The target is a lipocalin-like domain-containing protein from Burkholderiales.

Target sequence: MRQLFLYTALICGFAQAQAAAPSAAATLPAAHPLIGSWSWTLPGKQCAETWKFRANGTRTSRSGEEITQSRYELSPVPSLLGYYRLVETVSESNGKRDCSGDLHEVSDEAVTHYIQLSPKRDQLIVCKEESLKACFGPLKRKPE

Starting minibinder sequence: MEKERIKELLNRLFDRYGPGFLKSILENDDSIATIAWLANRLRIVVPPDDPDFVEALELVRAAQ

All structures here are computed rather than measured, as is every verdict on whether a replacement strengthens, weakens or maintains binding.

Q: In the binder's second helix, I25 rests against the target's Q123 and P138 and makes a backbone hydrogen bond to Q123. What does I to T at position 25 do?

A: Predicted affinity is about the same, so the starting design remains the reference, the best so far. The smaller threonine loses the packing but keeps the hydrogen bond, which suggests that this packing contributes little.

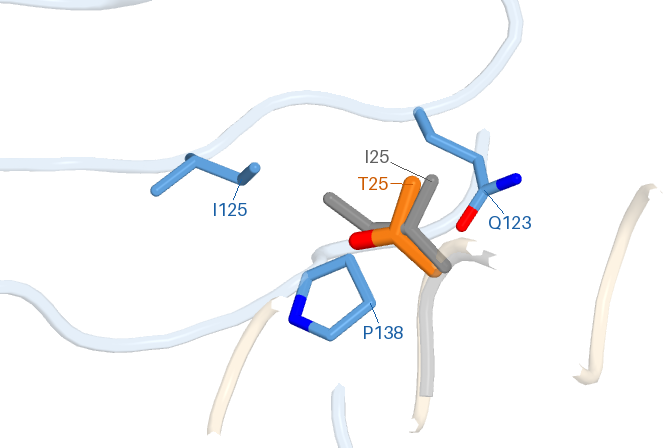
I to T at position 25, with the old side chain gray, the new one orange and target residues Q123, I125 and P138 blue. Here and below, any dashes link polar atoms that lie close in one sampled model; the discussion ignores those that don't recur across predictions.

Q: Binder N28 lies against target Q123 and hydrogen-bonds to it, while T34, in the third helix, grazes target P119. What comes of N to T at position 28 with T to F at position 34?

A: The pair is predicted to destabilize the complex severely. No reliable pose emerges, and a lost hydrogen bond, the added ring or both could be responsible.

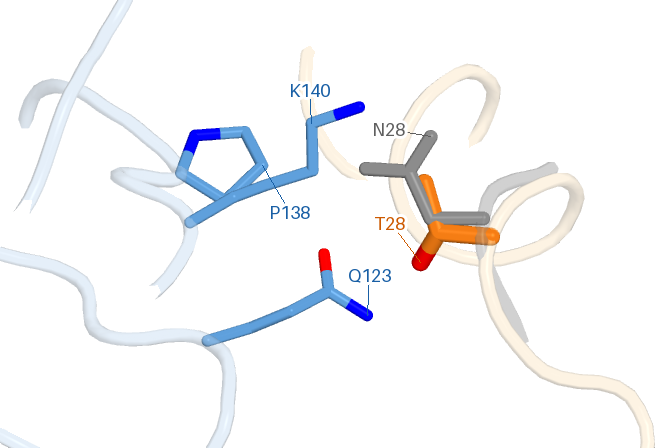
N to T at position 28, overlaid on the reference pose near target Q123, P138 and K140.

Q: W37, in the binder's third helix, spreads across target Q116, L117, S118 and P119. How does W to I at position 37 fare?

A: Predicted affinity is far lower, and the binder cannot be placed with confidence. Isoleucine is also hydrophobic, but probably too small to cover the surface beneath the broad indole ring.

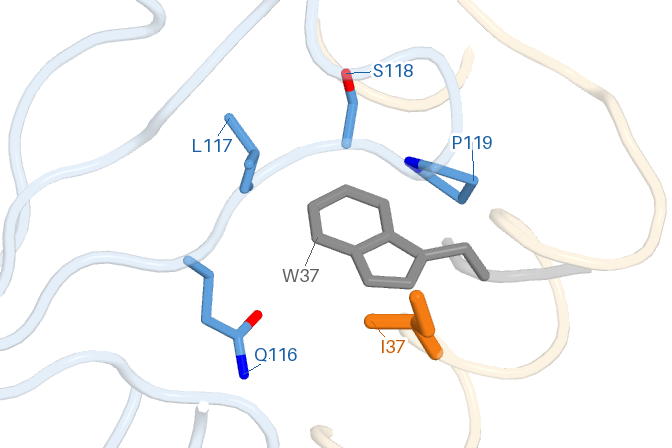
W to I at position 37, beside target Q116, L117, S118 and P119.

Q: Return to binder N28, bonded to target Q123, and binder T34, at the edge of target P119. What about N to W at position 28 with T to Y at position 34?

A: This variant underperforms in silico by a wide margin and has no dependable pose. Two large rings may crowd the interface, though their effects cannot be separated.

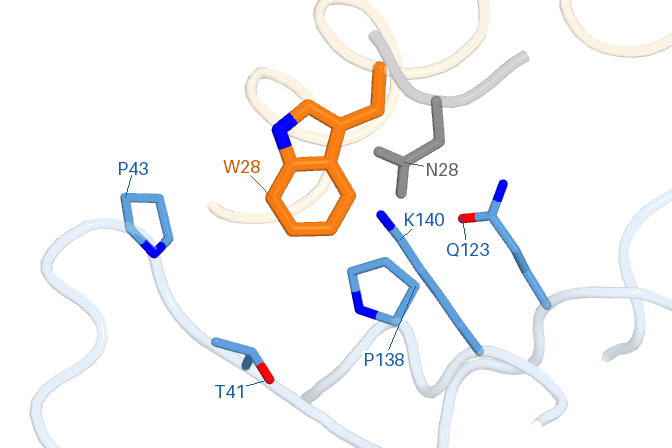
N to W at position 28, near target T41, P43, Q123, P138 and K140.

Q: P19 sits in a binder loop, touching target L132. What follows from P to Q at position 19?

A: Predicted affinity is higher, and this design becomes the reference. Q19 still touches L132, while binder F21 loses its contact with that leucine. The contacts do not explain the gain, though removing proline may relax the loop.

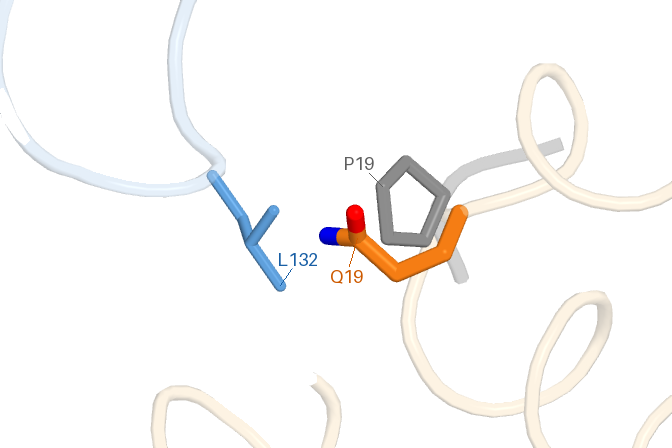
P to Q at position 19, next to target L132.

Q: Binder T34 only brushes target P119. What happens with T to M at position 34 alone?

A: The replacement is predicted to destabilize the complex greatly, leaving no trustworthy pose. There may be little room here, or threonine may support the local structure. Either reading fits the earlier phenylalanine and tyrosine variants, so those trials cannot establish that binder N28 is essential.

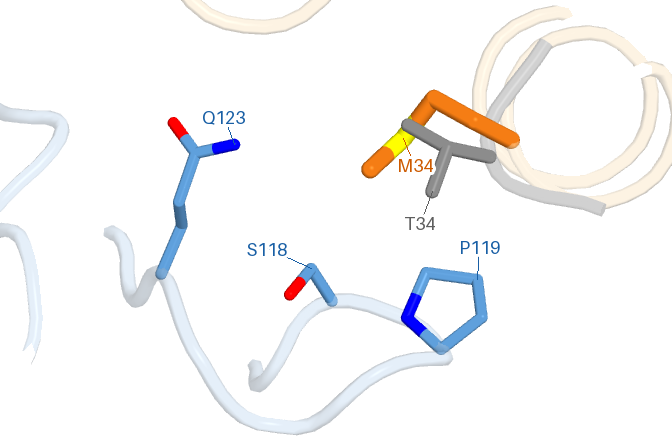
T to M at position 34, near target S118, P119 and Q123.

Q: The binder's loop residue S31 scarcely reaches target K120, and I44, in its third helix, leans on target L132. How does S to Y at position 31 with I to V at position 44 compare?

A: It underperforms the reference in silico. Y31 now lies against K120 and binder A33 meets target P119, but V44 has no lasting target contact. Losing the L132 contact may outweigh these additions, although neither replacement is tested alone.

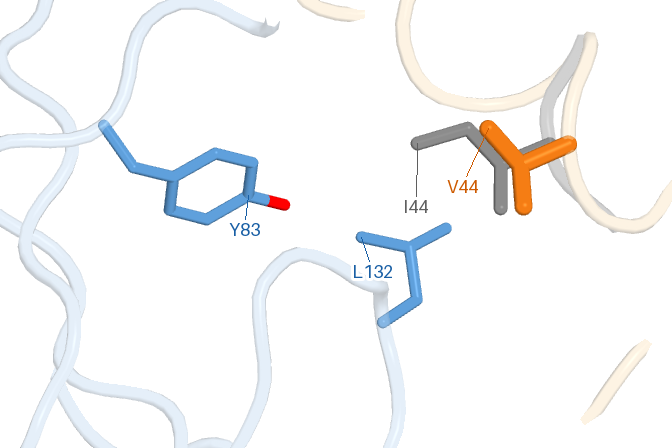
I to V at position 44, with target Y83 and L132.

Q: D29, in a binder loop, nestles against target K120 and forms a salt bridge with it, yet lies near the like-charged target D122. What does D to Q at position 29 bring?

A: Much lower predicted affinity, with the binder's placement uncertain. Neutral glutamine should ease repulsion from D122, but it cannot form the salt bridge, which seems to matter more.

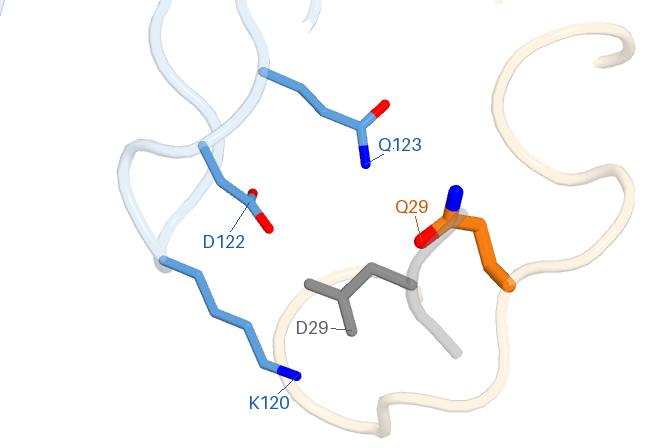
D to Q at position 29, beside target K120, D122 and Q123.

Q: Suppose the same aspartate, paired with target K120, gives way to a ring. What is the effect of D to W at position 29?

A: The variant underperforms heavily in silico and yields no credible pose. Tryptophan can lie along a lysine side chain, but here that apparently cannot substitute for a small, charged partner.

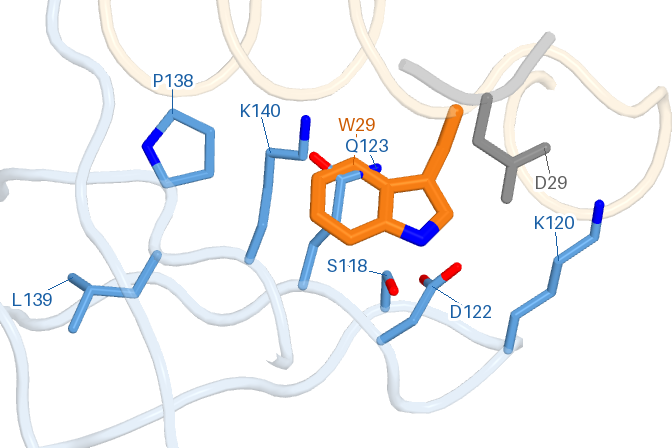
D to W at position 29, overlaid on the reference pose among target residues including K120, D122 and Q123.

Q: F21, in the binder's second helix, contacts target I125 and C135. Where does F to Q at position 21 lead?

A: It is predicted to stabilize the complex, and Q21 joins Q19 in the reference. Glutamine keeps both contacts, while binder L22 now reaches target L132 and binder I25 reaches target I125. A slimmer, more flexible side chain may let the helix settle better.

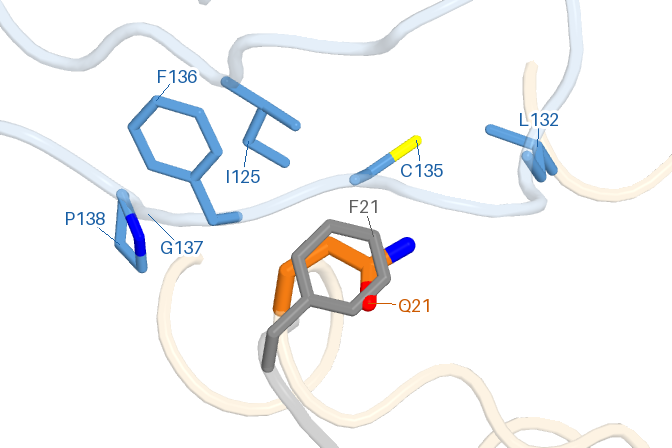
F to Q at position 21, among target I125, L132, C135, F136, G137 and P138.

Q: With binder Q21 on target I125 and C135, and binder S31 just skimming target K120, what results from Q to Y at position 21 with S to W at position 31?

A: Predicted affinity is far lower, and no pose can be trusted. An aromatic ring at 21 may undo the previous gain, but the bulky tryptophan could equally be the cause.

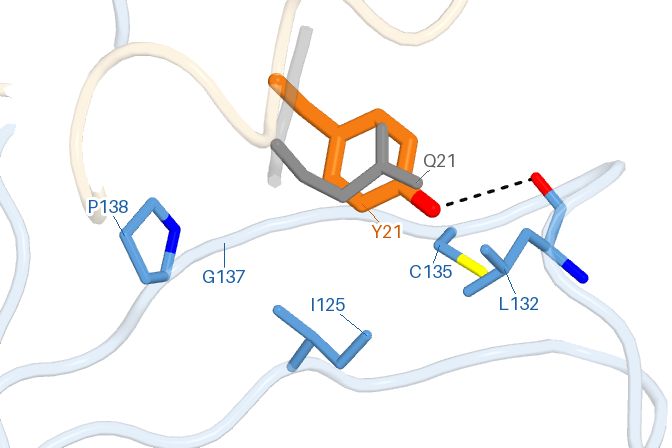
Q to Y at position 21, near target I125, L132, C135, G137 and P138.

Q: S24, in the binder's second helix, touches target P138, and binder I44 touches target L132. What about S to A at position 24 with I to E at position 44?

A: The pair outperforms the reference in silico, and both replacements are carried forward. A24 stays on P138, while E44 retains L132 and adds a hydrogen bond to target Y83. Elsewhere, binder Q19 and L22 let go of L132, and binder I25 of target I125. Glutamate plausibly offers a carbon stem to the leucine and a polar tip to the tyrosine, and alanine favors helices, but the credit cannot be divided.

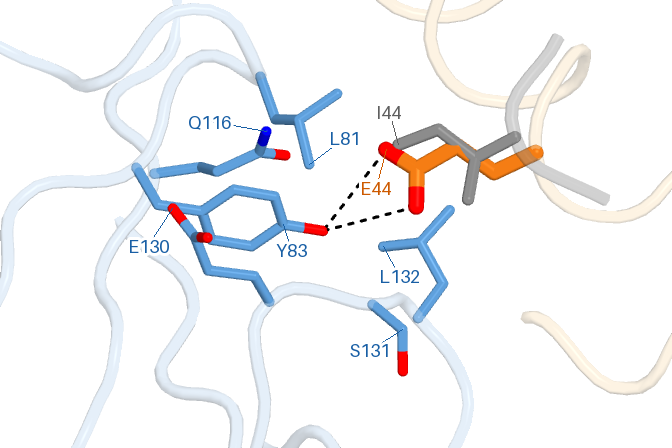
I to E at position 44, with target L81, Y83, Q116, E130, S131 and L132.

Q: K23, in the binder's second helix, has no persistent contact with the target. What does K to R at position 23 do?

A: Predicted affinity is essentially unchanged, and the reference keeps lysine. Arginine finds no steady partner either, as seems reasonable for a swap that preserves charge outside the interface.

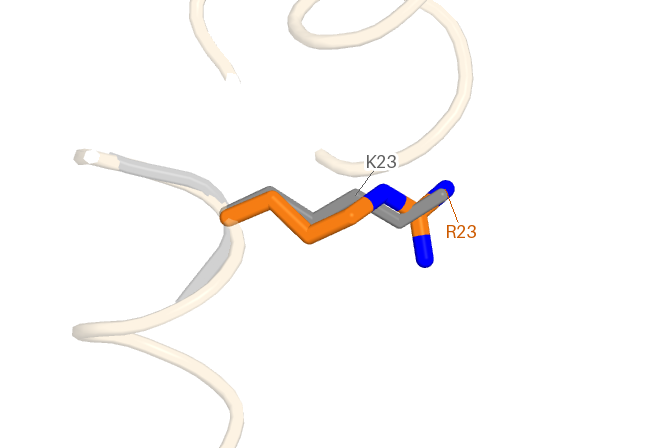
K to R at position 23, with no target residue near enough to draw.

Q: Binder A24 sits against target P138. How does A to M at position 24 turn out?

A: The two designs perform about equally in silico, so alanine stays. Methionine touches the same proline, suggesting that there is room for extra length but little to gain from it.

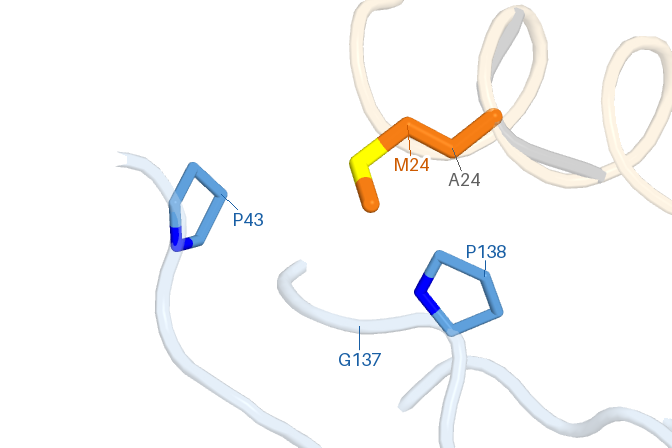
A to M at position 24, near target P43, G137 and P138.

Q: Binder D29 still forms its salt bridge with target K120, close to target D122. What follows from D to L at position 29?

A: Leucine is predicted to destabilize the complex sharply, with no convincing pose. Because it roughly resembles aspartate in shape, the result points to the missing charge as the likely problem.

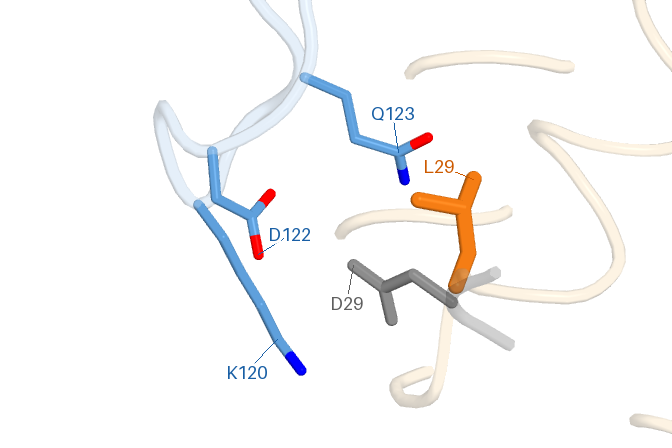
D to L at position 29, overlaid on the reference pose beside target K120, D122 and Q123.

Q: R41, in the binder's third helix, hydrogen-bonds to the backbone of target L81. What happens on reversing its charge, R to E at position 41?

A: Predicted affinity holds roughly level, and the reference retains arginine. E41 hydrogen-bonds to target Q116 instead, so one polar contact may compensate for the other.

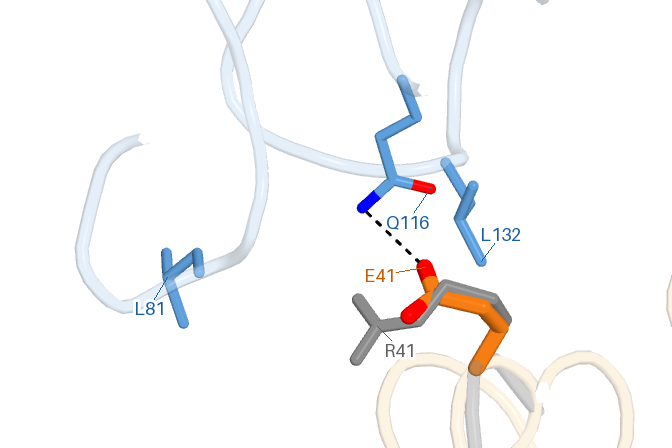
R to E at position 41, with target L81, Q116 and L132.

Q: Binder D29 pairs with target K120, and binder E44 engages target Y83 and L132. What comes of D to F at position 29 with E to R at position 44?

A: The variant greatly underperforms in silico, and its pose is unresolved. Judging by the other replacements at 29, losing aspartate could suffice, so the effect of R44 remains unknown.

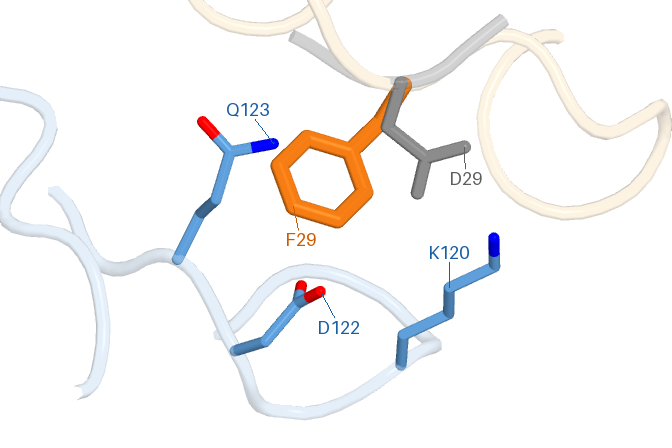
D to F at position 29, overlaid on the reference pose near target K120, D122 and Q123.

The best design of the series carries Q19, Q21, A24 and E44, and its predicted affinity is far higher than that of the start, with a confidently modelled interface.

Its sequence: MEKERIKELLNRLFDRYGQGQLKAILENDDSIATIAWLANRLREVVPPDDPDFVEALELVRAAQ

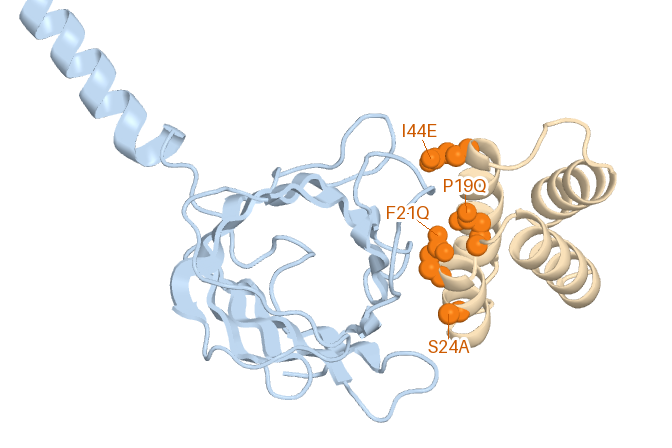
The whole final complex, with the target pale blue, the binder pale orange and side chains that differ from the start as orange spheres.

The predictions favor a binder anchored by aspartate at 29, facing target K120, and a broad tryptophan at 37, covering target Q116 to P119. They prefer glutamine to proline at 19, and to phenylalanine at 21 beside target I125 and C135. They also favor glutamate at 44, reaching target Y83 and L132, together with alanine at 24 on target P138. Binder N28 and V45 complete the modelled interface at target Q123 and L132 respectively, though neither is tested alone.

Binder positions 23, 24, 25 and 41 tolerate the single replacements tried. What the predictions discourage is trading D29 for an uncharged residue, shrinking W37 or enlarging T34 and, less certainly because the evidence comes from paired replacements, shortening the side chain at 44 or adding large rings at 28 or 31.